Tuning a minibinder against inositol-1-monophosphatase

The binder covers a mostly helical surface near the N-terminus of inositol-1-monophosphatase from Planctomycetia, where charged and polar side chains surround a patch of alanine, valine, leucine and isoleucine. All the structures here are computed, and every call of stronger or weaker binding is a prediction drawn from a modelled interface, with nothing measured.

Target sequence: MQTARFLHVCERAARAGGQVLLDLLGQVHPREKGPRDLVTEADIRSQEVIREIVLGEFPDHLFLGEEESADPLADLSASEREQALCWVVDPLDGTTNFVHRLPSFAVSIALEQNNDLLAGVVFDPVANECYAAAKGRGASLNGQRLEVSQCRQLRQALVATGFSPDVQRGSLEIEQFVEMLTECQGLRRLGSAALNCCYLAAGRLDGYWATSVKKWDVAAGVLILLEAGGQIQQIDKGPFQLNRPQFVAAATPELSQEMFDVLGRACCSDGAGSRT

Starting binder, 93 residues: MSTSERLAAELRRRLEQSEDFILVNVLNFYPYEDDEDDEDEEYFDLTAVVRLKDGSYAAFLFEGYVSEEEIEALVDEMVARMNAAIAERERRQ

The binder lays three strands across this surface. On the first, V24, N25, L27 and F29 follow the target helix from D23 back to E11. On the second, D45 meets target H8 and R12, V49 rests on target A16, and R51 pairs with target D23. The third brings Y57 to the area around target V20, A59 and L61 to target I53, and E63 to target R12. Each variant is built on the working design, meaning the best so far, and compared with it.

With L27→M/A59→M, predicted binding is much weaker, and the starting design stays in place. Binder L27 lies against target R15 and Q19, while A59 sits against target I53. The variant cannot be placed reliably, so its contacts are unknown. Methionine is far longer than alanine and may not fit where the sheet comes close to the target, but the change from leucine to a more flexible side chain could also contribute.

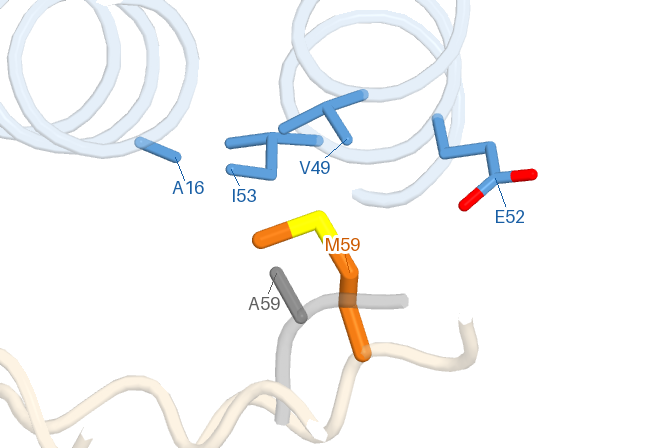
A59→M beside target A16, V49, E52 and I53, with the old side chain in gray, the new one in orange and target residues in blue. The close-ups each come from a single predicted structure, whose polar contacts are dashed; the text goes by what most predictions agree on, which may be fewer bonds.

V49→F/Y57→L also weakens predicted binding sharply and is dropped. Binder V49 covers target A16, and Y57 nestles among target V20, D23, L24 and R45, hydrogen bonding to D23. No trustworthy arrangement emerges for the variant. Phenylalanine could crowd a space that suits valine, while leucine gives up both the ring and the hydroxyl of tyrosine. Either might be responsible.

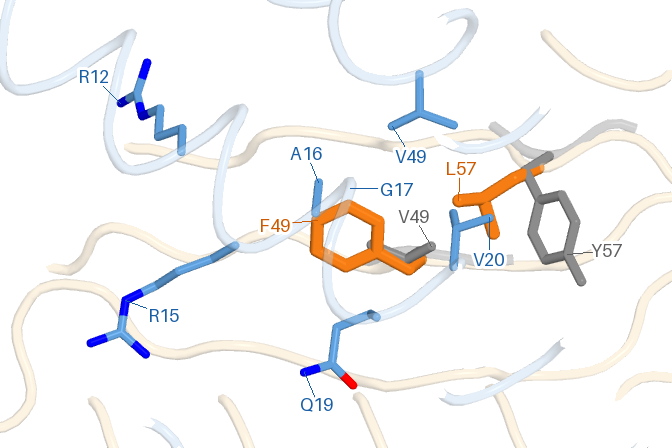
V49→F/Y57→L laid onto the earlier design's pose, with target R12, R15, A16, G17, Q19, V20 and V49.

The variant F29→E/D45→H is predicted to bind far more weakly and is set aside. Binder F29 lies across target E11, R12 and R15, whose side chains offer hydrocarbon surface below their charged tips. Binder D45 hydrogen bonds to target H8 and forms a salt bridge with R12. The new complex is too uncertain to read, but removing a nonpolar cover and a countercharge from the same arginine is a plausible cost.

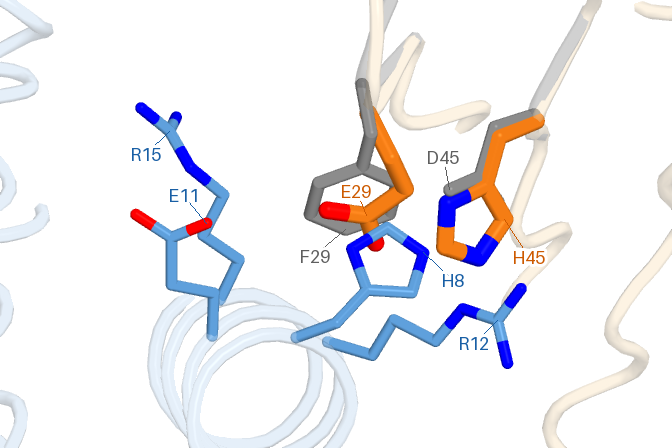
F29→E/D45→H superimposed on the earlier design's pose, near target H8, E11, R12 and R15.

V24→K/N25→L brings a large fall in predicted binding and is not kept. In the working design, both first-strand residues touch target Q19, with N25 supplying a hydrogen bond and V24 also reaching target D23. Neither replacement holds a lasting contact. Binder Y57 also loses target L24, although Y30 picks up target H8. A leucine side chain cannot hydrogen bond as asparagine does, and lysine is long and charged, so the pair probably suits the surroundings of Q19 poorly.

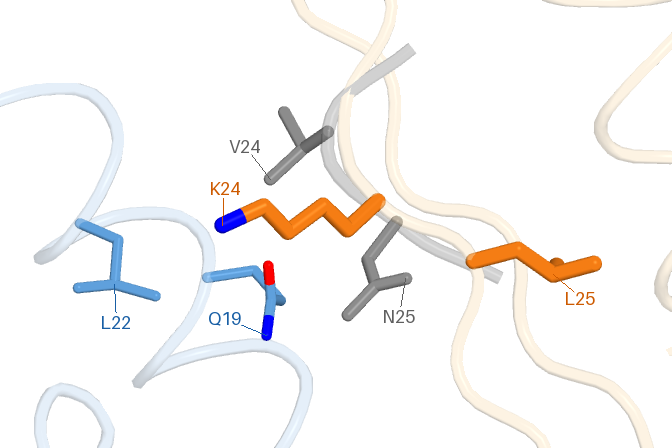
V24→K/N25→L with target Q19 and L22, the old binder laid onto the new pose.

F29→L/Y30→P gives stronger predicted binding and becomes the working design. Binder L29 still lies on target E11 and R12, though in this model it lacks the phenylalanine's contact with R15. Loop position 30 has no persistent contact as either tyrosine or proline. The contacts do not explain the gain. Leucine may fit more comfortably, or proline may stiffen the loop, and the variant does not separate the two.

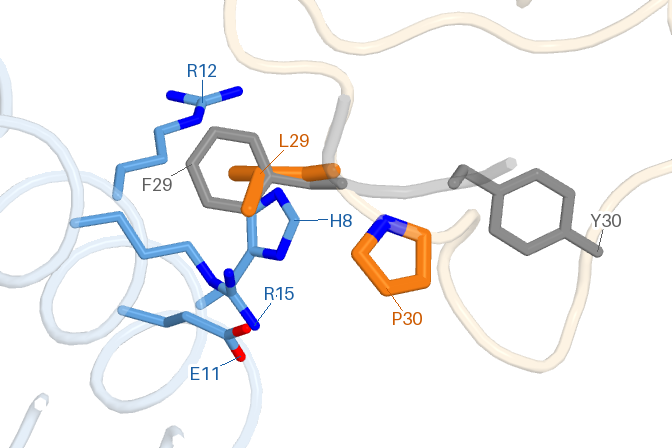
F29→L/Y30→P next to target H8, E11, R12 and R15.

With D35→V/D45→S, predicted binding strengthens again, and both edits are carried forward. Binder position 35, in a loop, makes no regular contact before or after. At position 45, serine keeps the hydrogen bond to target H8 and replaces the salt bridge to R12 with a hydrogen bond. Target R12 also gains hydrogen bonds to binder T47 and the backbones of L46 and F62. An arginine can donate to several partners at once, and it may settle differently beside the smaller serine, but that does not establish which edit helps.

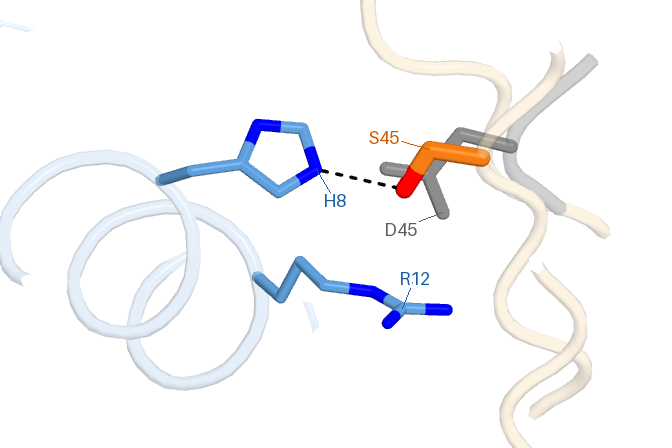
D45→S with target H8 and R12.

E33→R/Y43→S weakens predicted binding, so the working design stands. Binder E33, in the loop, only grazes target A4 and R137, and Y43, on the second strand, hydrogen bonds to target H8. Neither new residue stays in touch with the target, and binder E63 loses its salt bridge to target R5. Serine is probably too short to stand in for tyrosine, and an arginine near target R137 may be repelled.

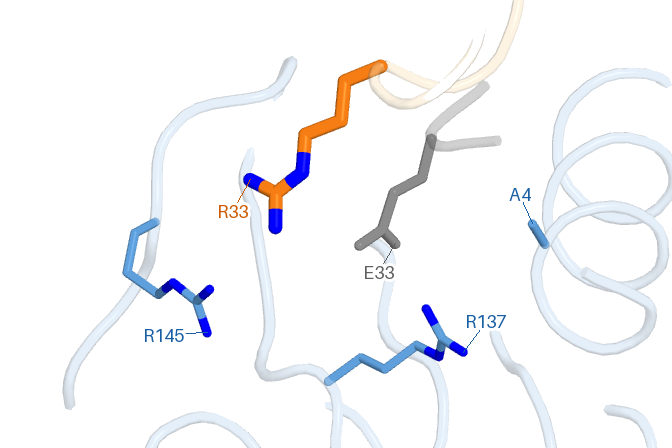
E33→R near target A4, R137 and R145.

Predicted binding is also weaker for L29→E/E63→W, which is discarded. In the current working design, binder L29 contacts target H8, E11, R12 and R15, and E63 forms salt bridges with target R5 and R12. The new E29 keeps the packing on R12 and pairs with R15, while W63 merely brushes R12. Binder S45 loses its hydrogen bond to target H8, and the G55 backbone gains one to target R45. The new polar contacts apparently fail to repay the lost packing and charge pairs.

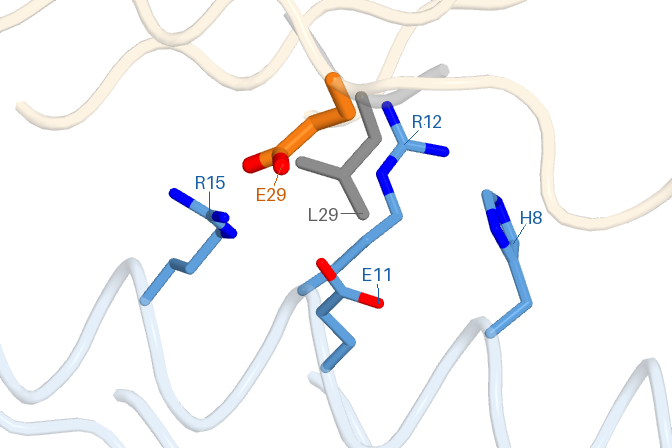
L29→E among target H8, E11, R12 and R15.

L29→S/E63→K, at the same positions, makes predicted binding much weaker and is rejected too. The binder is modelled in a different placement, with S29 just skimming target E41 and K63 finding no stable partner. Serine offers little of leucine's nonpolar surface, and lysine would put a positive charge where glutamate paired with target R5 and R12. Together they may make the original placement unfavorable.

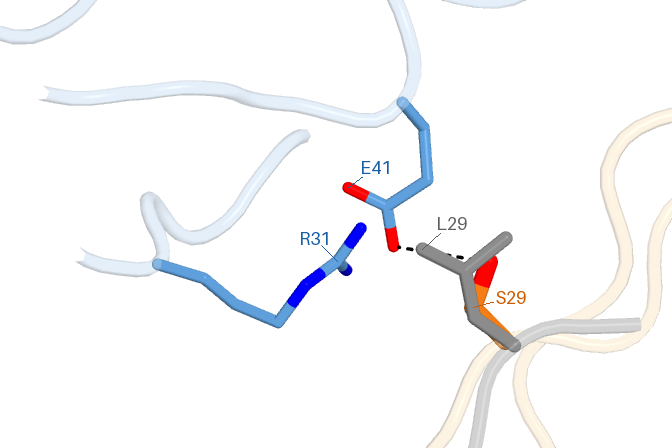
L29→S with target R31 and E41, the old binder overlaid on the new pose.

The single edit L61→V strengthens predicted binding and joins the working design. On the third strand, leucine touches target R12 and I53, whereas valine touches only R12. Binder T47 now packs against R12 instead of hydrogen bonding to it, the L46 backbone loses its bond to R12, and L29 no longer reaches target R15. The gain belongs to this edit, although the contacts alone do not account for it. Valine's branched side chain favors strands, and its smaller size may ease the fit around the arginine.

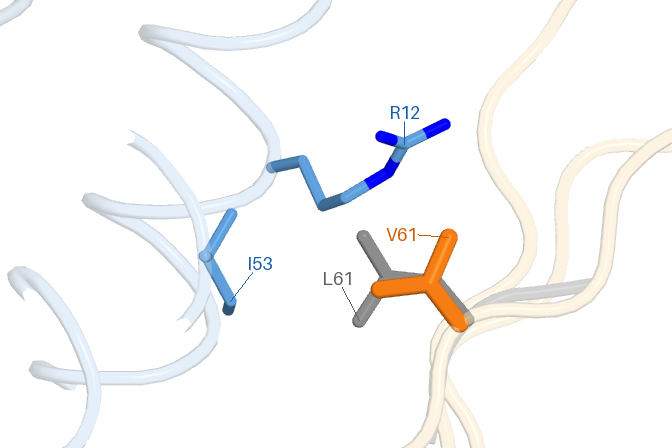
L61→V beside target R12 and I53.

Y57→H leaves predicted binding about the same, and tyrosine is retained. Histidine preserves the packing against target V20 and L24 and the hydrogen bond to D23, but gives up packing on D23 and R45. Binder V49 gains a contact with target Q19. This suggests that a smaller ring can serve here if it still offers a hydrogen bond.

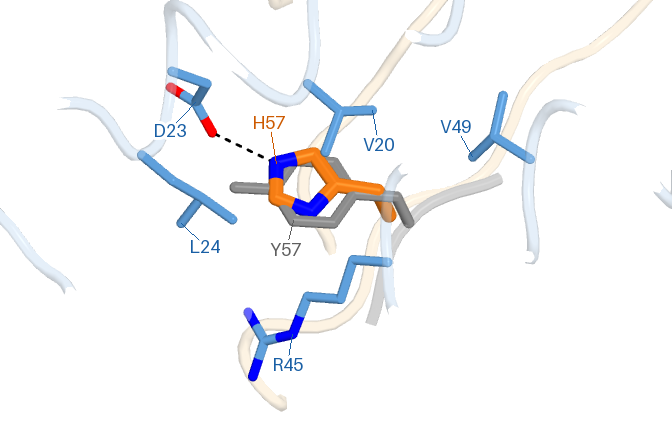
Y57→H with target V20, D23, L24, R45 and V49.

For E33→A/D34→M, predicted binding drops steeply, and neither edit is kept. By this stage binder E33 forms a salt bridge with target R137, and D34 rests against target M1. Both contacts disappear, along with binder Y32's packing on target R5 and Y43's hydrogen bond to target H8. Because the losses spread beyond the edited residues, the acidic pair may help position the whole loop.

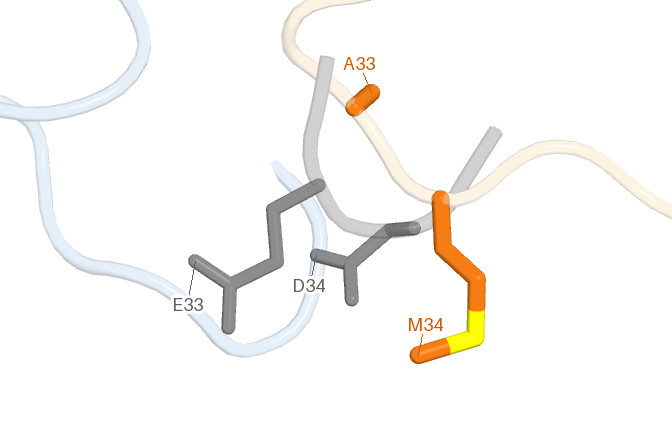
E33→A/D34→M with the old binder laid onto the new pose and no target residue near enough to draw.

N25→D/Y57→R is predicted to bind much more weakly and goes no further. It alters the binder's hydrogen-bond partner for target Q19 and the ring that covers target V20 and L24, and the resulting complex has no dependable geometry. Arginine could in principle pair with target D23, but may cover the nonpolar patch poorly. Aspartate resembles asparagine in shape, yet adds a charge and lacks its hydrogen-bond donor.

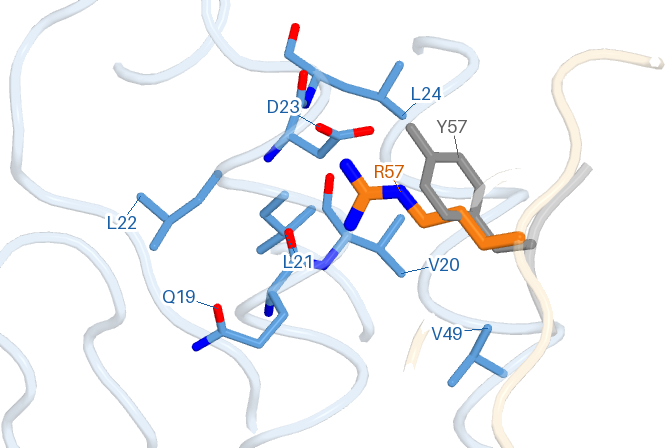
Y57→R placed on the earlier design's pose, with target Q19, V20, L21, L22, D23, L24 and V49.

Much weaker predicted binding also follows L29→S/S56→W, leaving the working design as it is. Binder L29 sits against target H8, E11 and R12, while S56, on the third strand, has only a glancing contact with target R45. The variant's position on the target is uncertain. Lost packing at position 29 would fit the other variants with a polar residue there, though the bulky tryptophan may be a problem of its own.

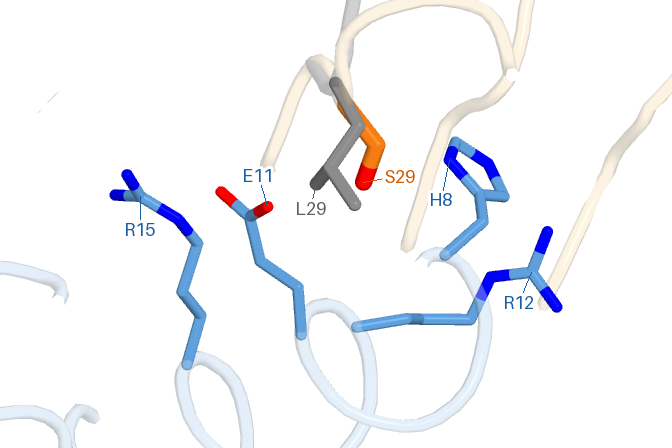
L29→S laid onto the earlier design's pose, beside target H8, E11, R12 and R15.

S45→D, which restores the starting residue, makes no appreciable difference to predicted binding, so serine stays. Where serine hydrogen bonds to target H8 and R12, aspartate bonds to and packs against H8 and forms a salt bridge with R12. Binder T47 loses its packing on R12. Either small polar residue seems adequate in this background, which is a reason not to credit serine alone for the earlier gain from D35→V/D45→S.

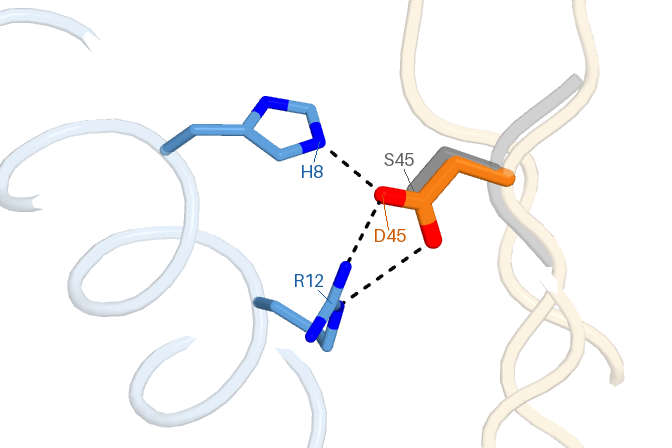
S45→D next to target H8 and R12.

The best design overall carries F29→L/Y30→P/D35→V/D45→S/L61→V. Its predicted binding is far stronger than that of the start, and its interface is modelled with confidence.

Final sequence: MSTSERLAAELRRRLEQSEDFILVNVLNLPPYEDVEDDEDEEYFSLTAVVRLKDGSYAAFVFEGYVSEEEIEALVDEMVARMNAAIAERERRQ

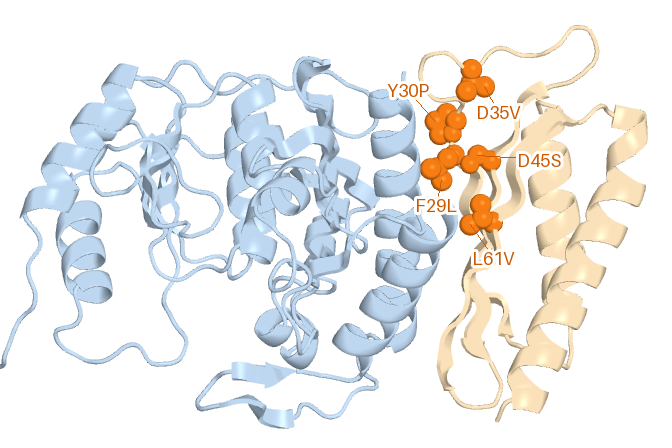
The whole final complex, with the target in pale blue, the binder in pale orange and the side chains that differ from the start as orange spheres.

Around target H8 and R12, the predictions favor modestly sized nonpolar side chains mixed with polar partners. On the binder, that means leucine at 29, valine in preference to leucine at 61, serine or aspartate at 45, tyrosine at 43, and glutamate at 63 to pair with target R5 and R12. In the loop they favor keeping E33 and D34, which face target R137 and M1. Binder P30 and V35 belong to improved variants, but their separate contributions are unknown.

Across the rest of the site, the predictions favor binder V24, N25 and L27 around target Q19, small residues at 49 and 59 against target A16 and I53, and a hydrogen-bonding ring, tyrosine or histidine, at 57. Binder R51 and R89 add salt bridges to target D23 and E52, though no variant tests them. The changes to avoid are extra bulk at binder 49 or 59, a polar residue at 29, loss of the ring at 57 or the amide at 25, and positive charge at 33 or 63, opposite the target's arginines. Each of those warnings comes from paired edits, so it is firmer for the combination tried than for either residue alone.